Designing a minibinder for a Thermococcus Mrr domain protein

The binder covers a surface made mostly of beta strands, where aromatic and aliphatic side chains lie among charged ones. This surface belongs to a restriction endonuclease type IV Mrr domain-containing protein from Thermococcus, possibly represented here by a single domain.

Target sequence: MVSHLKRSGWTIREVEKNVYKPNGQQLTEIDIIAEKNGRTVYIECKRSFGDIKPKQILTQAEYAKSKGVRKIYMYYSEDVFSPGQHYRVMEAIRNAKSKFGVDVELVQLTSEFN

Starting binder, a helical design of 93 residues: QEEEGLTEEERRQRELEKALRKADRIAEALRDVLENDPDYFATKEERRQILEQFFRKYERRLRRDFKNKDGRLDKRTDRQIERYFKYLRKKFQ

Predicted complex (target, then binder):
């Protein structure tokens, strides 16, 4: 039997996943856990860039490392932020890569129609 | 308690509306991921089926999360969720 390599490899594994520490306290929350060709990615969606929390980037990246996940997509719609918050978000993304080896990719949603 | 601006029911309704709008944003993000993945080539129907996986899971999660303290889902809330996900499925078909 010949497999077809051009078919979809994406599966939605979980939505709104709560992640807990060993002591039972919540460590973080992840909007979407998806799988592509046997590799897991996390997807997080915010209404605005200003809603992106640097601490969440780091807690998600730390958890991602512990699960062998190397990619997080951070989507946002509105490009509203302060310079200080922007700096701290970009700093958190750099630290996610340097400390945990996790690539956090920011993507703005700019078109909603087909 | 009512004098403090929002009743508990009003807060719960606002939270539900936020969650429904978030489902819309997640669906848009998923469509973007699927349409722009350089290593993935799928038909429009395959993309729609992946979005349907998300819709089923998220809709089920919201029905679970918005149950009353007695463990039952209020019929008005259930219909609101159902109607919104009908709208989302039509939007992303």
């Amino acid at each position: 039997m010949v497999s077809h390599l051009k078919r979809s490899g994406w599966t939605i594994r979980e939505v709104e996943k709560n992640v807990y520490k060993p002591n039972g306290q919540q460590l973080t929350e992840i909007d979407i856990i998806a799988e592509k060709n046997g590799r897991t990615v996390y997807i997080e969606c915010k209404r605005s860039f200003g809603d992106i929390k640097p601490k969440q980037i780091l807690t998600q990246a730390e958890y991602a490392k512990s699960k062998g996940v190397r990619k997080i997509y951070m989507y946002y719609s509105e490009d509203v932020f302060s310079p200080g918050q922007h700096y701290r978000v970009m700093e958190a993304i750099r630290n996610a890569k340097s400390k945990f080896g996790v690539d956090v990719e920011l993507v703005q949603l700019t078109s909603e129609f087909n | 308690q009512e004098e403090e601006g929002l009743t508990e029911e009003e807060r719960r309704q606002r939270e539900l509306e936020k969650a429904l709008r978030k489902a819309d944003r997640i669906a848009e993000a998923l469509r973007d991921v699927l349409e722009n993945d350089p290593d993935y080539f799928a038909t429009k129907e395959e993309r729609r089926q992946i979005l349907e996986q998300f819709f089923r899971k998220y809709e089920r999660r919201l029905r679970r999360d918005f149950k009353n303290k007695d463990g039952r889902l209020d019929k008005r809330t259930d219909r609101q969720i159902e109607r919104y996900f009908k709208y989302l499925r039509k939007k992303f078909q």

Every structure and binding outcome described here comes from computational prediction rather than measurement. Each variant is made from, and compared with, the baseline, meaning the best design so far. Target residues are labelled as such, and all others belong to the binder.

1. What do E28A, V33L and D39E do together? In helix 1, E28 rests against target E112 and V33 against target W10 and Y75, while loop residue D39 grazes target K36. Result: Computed binding goes up, and this variant becomes the baseline. The binder shifts, with L33 meeting target I43 and Y73, E39 forming a salt bridge with target R39, and A28 making little contact. Longer side chains at 33 and 39 may reach better partners, although no substitution is isolated.

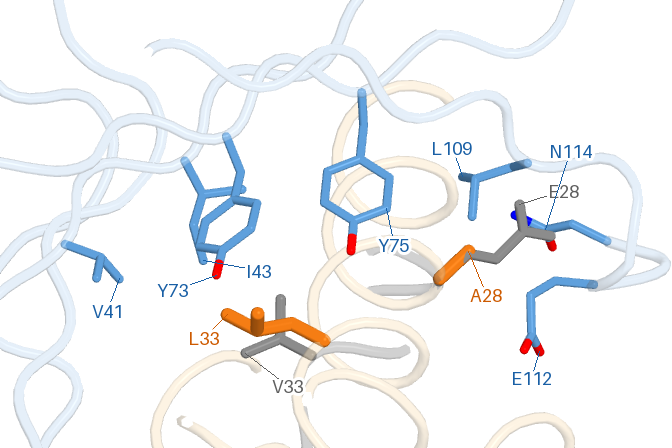
V33L and E28A near target I43, Y73 and E112, with old side chains gray, new ones orange and target residues blue. Here and below, any dashes link polar atoms that lie close in one sampled model; the description keeps to bonds found in a majority of the models.

2. How does the binder respond to K57W and K91Y? K57 in helix 2 lies across target I12 and V15, and K91 in helix 3 brushes target N114. Result: Computed binding goes down sharply. W57 keeps only target V15, Y91 meets target F113, and K22 loses its salt bridge to target E16. A rigid indole may fit this strand less well than flexible lysine.

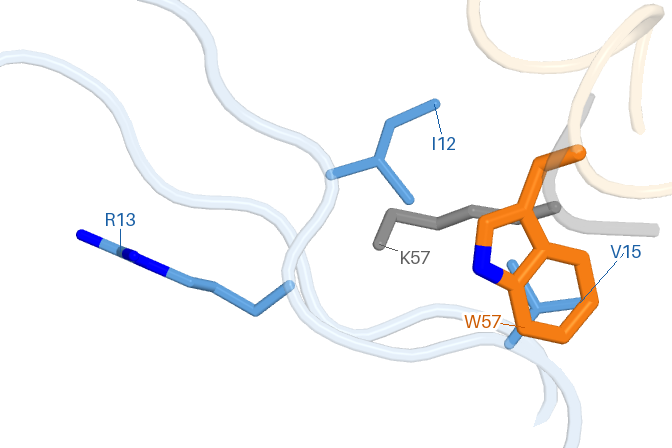
K57W beside target I12, R13 and V15.

3. What follows from L33Q and Y40W? L33 contacts target I43 and Y73, and loop residue Y40 contacts target W10, V41 and Y73. Result: Computed binding holds about level, so the baseline stays. Q33 gives up target I43 but adds a hydrogen bond to target Y75, while W40 retains target W10 and V41. Polar gains may offset the lost packing.

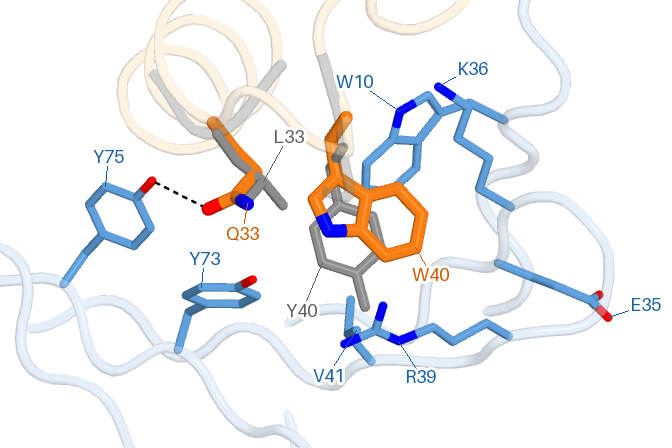
Y40W and L33Q among target W10, V41, Y73 and Y75.

4. What happens with A29K, K57W and K91Q? A29 sits against target Y75, K57 spans target I12 and V15, and K91 just reaches target N114. Result: Computed binding goes down steeply. The binder cannot be placed reliably, so no new contacts explain the loss. K57W is again a suspect, though lysine at 29 could also crowd the interface.

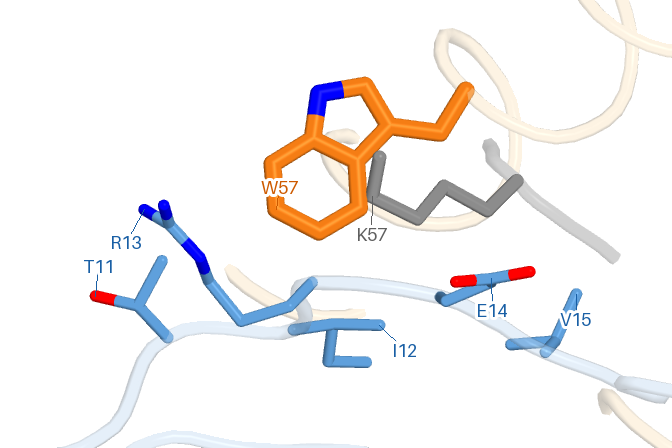
K57W with the target stretch from T11 to V15.

5. What do the charge reversals K22E and R25E bring? In helix 1, K22 forms salt bridges with target E16 and D31, and R25 leans on target R47. Result: Computed binding goes far down, leaving no trustworthy binding arrangement. Repulsion between E22 and the target's acidic pair is a plausible cause.

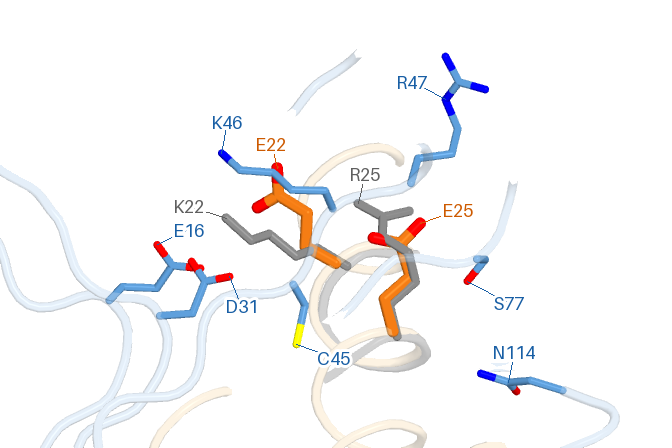
R25E and K22E, overlaid on the earlier design's pose, near target E16, D31 and R47.

6. How do D32A, Q49D and I50S fare? D32 hydrogen bonds to target Y75, Q49 does so to target H4, and I50 rests on target W10 and I12. Result: Computed binding is essentially unchanged, and none is kept. D49 has no lasting partner, but A32 meets target F113 and S50 hydrogen bonds to the backbone of target W10, perhaps compensating.

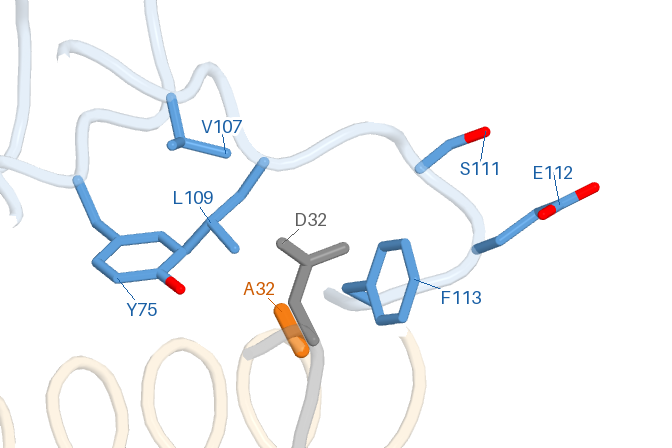
D32A near target Y75, L109 and F113.

7. What is the effect of K22F, F54S and K91S? K22 pairs with target E16 and D31, F54 in helix 2 covers target V15 and I32, and K91 skims target N114. Result: Computed binding goes down by a wide margin, and the binder's placement becomes uncertain. Removing a complementary charge, a hydrophobic ring or both could account for this.

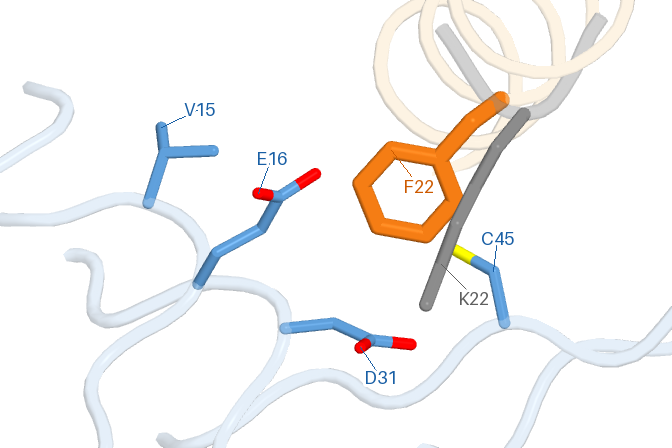
K22F beside target E16, D31 and C45.

8. What if the loop takes E39R and Y40S? E39 pairs with target R39, while Y40 lies against target W10, V41 and Y73. Result: Computed binding hardly moves, and the baseline is retained. The new arginine only grazes target K36, and the serine only grazes target W10, suggesting that the old side-chain contacts are dispensable.

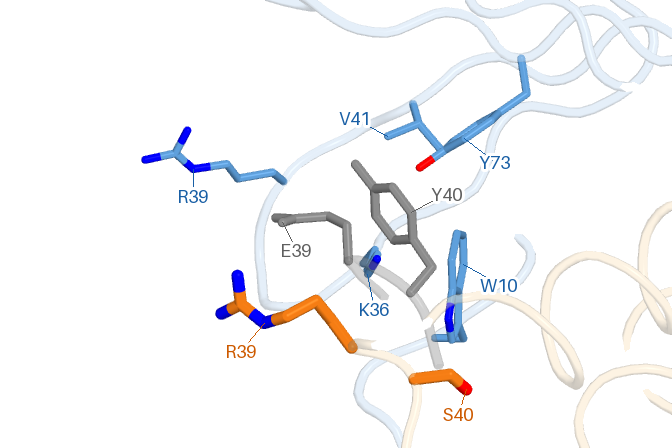
Y40S and E39R near target W10, K36 and R39.

9. Where do I26A and D32N lead? In helix 1, I26 touches target D31, I32 and C45, while D32 hydrogen bonds to target Y75 and touches target L109. Result: Computed binding goes up, and both substitutions join the baseline. A26 keeps target I32, N32 preserves the aspartate's contacts, and K22 gains a salt bridge to target E29. A smaller residue may let the helix settle, or shedding a charge may help; this variant cannot separate the two.

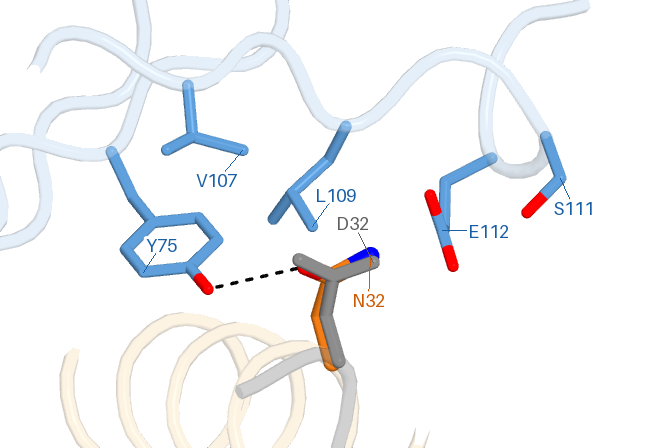
D32N beside target Y75 and L109.

10. What comes of A26I, A29Y and I50M? A26 contacts target I32, A29 contacts target Y75, and I50 contacts target W10 and I12. Result: Computed binding goes down. I26 regains target C45, M50 keeps the same partners, and Y29 reaches widely, hydrogen bonding to target K46 and S77. However, the binder shifts and K22 loses target E29, so the added bulk may displace helix 1.

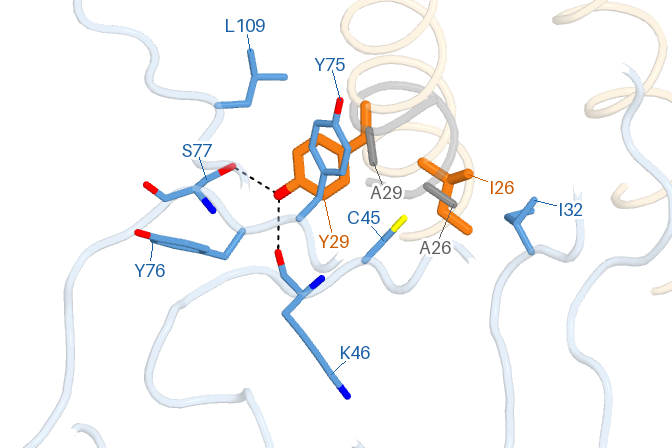
A29Y and A26I among target I32, C45, Y75 and S77.

11. How do R25E and E39Q compare with the baseline? R25 lies along target R47, and E39 forms a salt bridge with target R39. Result: Computed binding stays about the same, and neither is adopted. E25 pairs with target R47, Q39 makes little contact, and K22 loses its bridges to target E16 and E29. Tolerance of R25E here points to K22E as the likelier problem in variant 5.

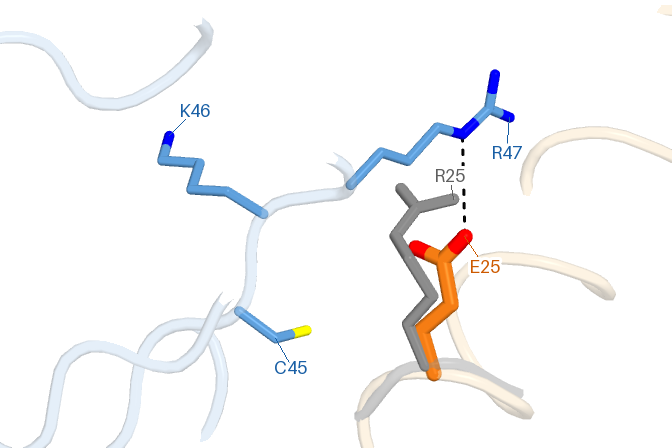
R25E near target C45, K46 and R47.

12. What do A29R and R61K produce? A29 faces target Y75, and R61 in helix 2 hydrogen bonds to the backbone of target V15 and E16. Result: Computed binding goes down heavily. R29 extends to target K46 and S77 as the binder shifts, while K61 touches the old partners without those hydrogen bonds. Crowding at 29 and losing arginine's hydrogen-bonding head at 61 may both contribute.

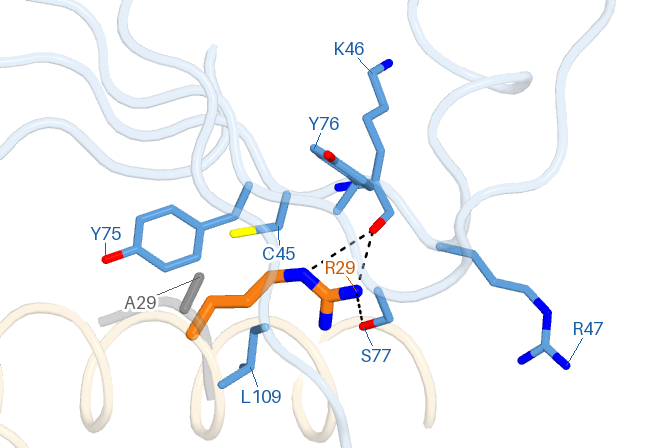
A29R among target K46, Y75 and S77.

13. What happens when helix 2 takes Q53M and R61Q? Q53 hydrogen bonds to the backbone of target W10 and I12, as R61 does at target V15 and E16. Result: Computed binding goes down sharply. The binder docks differently, with M53 at target E16, D31 and I32, and Q61 at target R47 and D51. The original backbone bonds probably help keep the helix in register.

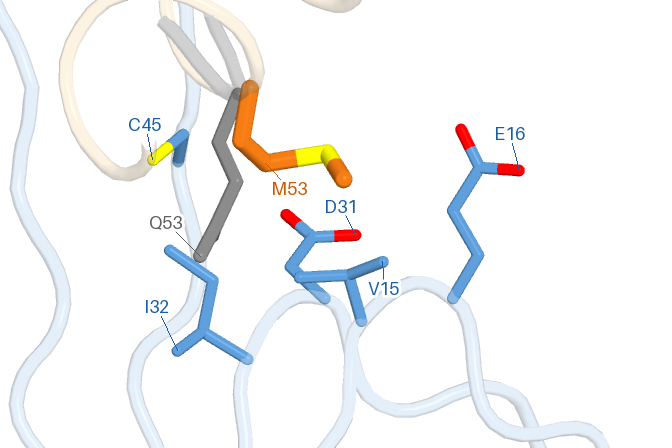
Q53M near target E16, D31 and I32, with the old binder overlaid on the new pose.

14. How does helix 1 respond to R25Q, A28L and A29F? R25 meets target R47, A28 brushes target L109, and A29 meets target Y75. Result: Computed binding goes far down. Q25 bonds to the backbone of target K46, L28 remains peripheral, and F29 spreads over target C45, Y75, Y76 and L109. The binder shifts and A26 leaves target I32, again suggesting too much bulk at 29.

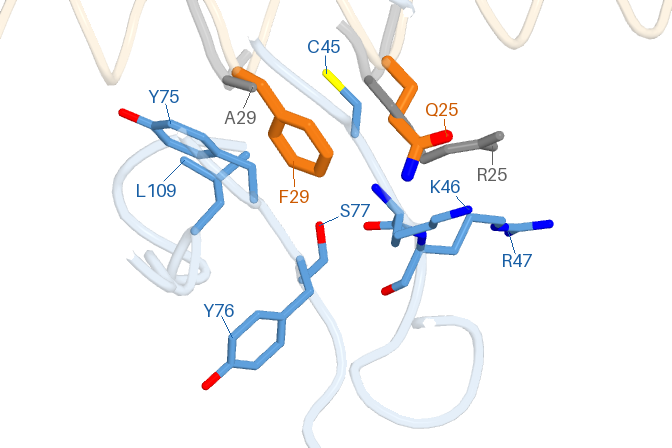
A29F and R25Q near target K46, R47, Y75 and L109.

15. What follows from A28F and Q53R? A28 lightly contacts target L109, and Q53 bonds to the backbone of target W10 and I12. Result: Computed binding goes down steeply. F28 rests on target L109 and N114, R53 bonds to target T11 instead, and N32 loses its hydrogen bond to target Y75. Arginine may be too long to reproduce glutamine's bonds, though F28 could share responsibility.

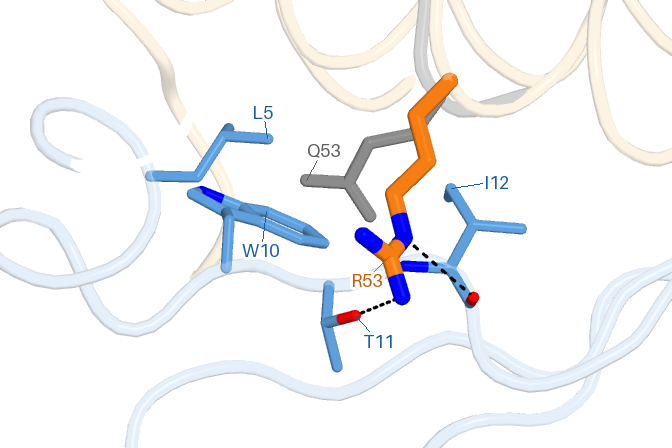
Q53R beside target W10, T11 and I12.

16. What do L30Y, Y40W and F54Y bring? L30 touches target I12, Y40 touches target W10, K36, V41 and Y73, and F54 touches target V15 and I32. Result: Computed binding goes down. Both new tyrosines keep the old partners, W40 settles on target G9 and W10, and K22 loses target E16. Since Y40W is tolerated in variant 3, larger, more polar residues on the hydrophobic patch seem the likelier cause.

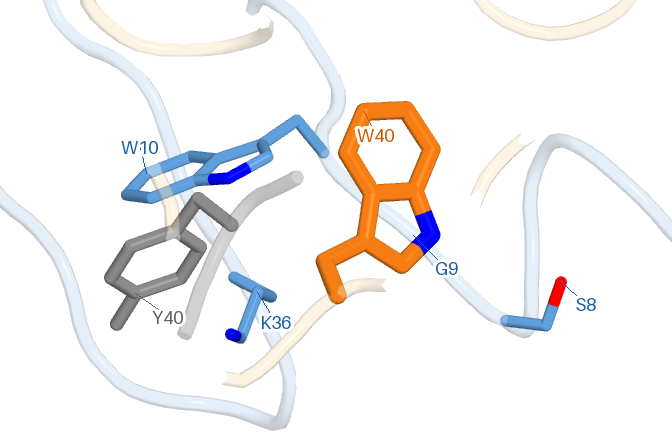
Y40W near target G9, W10 and K36, with the old binder overlaid on the new pose.

The best design is variant 9, which carries I26A, E28A, D32N, V33L and D39E. Its computed binding is far above that of the starting binder, and its interface is predicted with confidence.

Final sequence: QEEEGLTEEERRQRELEKALRKADRAAAALRNLLENDPEYFATKEERRQILEQFFRKYERRLRRDFKNKDGRLDKRTDRQIERYFKYLRKKFQ

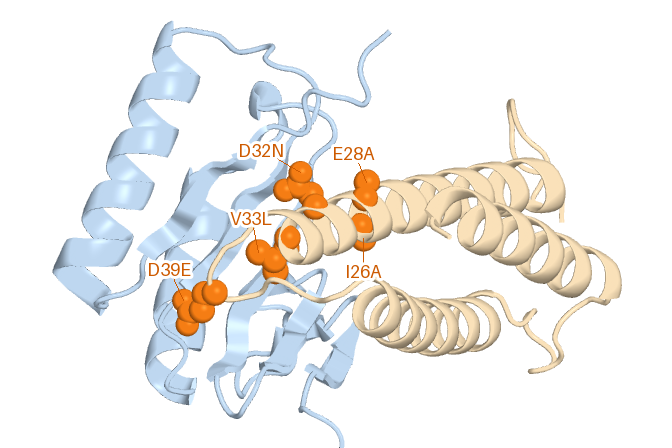
The final complex, with the target pale blue, the binder pale orange and side chains that differ from the start as orange spheres.

The predictions favor two helices laid across the target's strands, although the grouped substitutions make each position's role an inference. On helix 1, they favor lysine at 22 facing target E16, E29 and D31, and small side chains at 26 and 29. Asparagine at 32 and leucine at 33 suit the surface around target Y73 and Y75, though both positions tolerate some change. Nonpolar L30 and F54 cover target I12, V15 and I32. On helix 2, Q53 and R61 supply hydrogen bonds to the target backbone, with flexible K57 between them.

Positions 25, 39, 40, 49 and 50 appear more forgiving. The predictions argue against bulk at 29, tryptophan at 57, loss of the positive charge at 22, and replacement of Q53, F54 or R61. Extra contacts from a larger side chain are no assurance that computed binding goes up.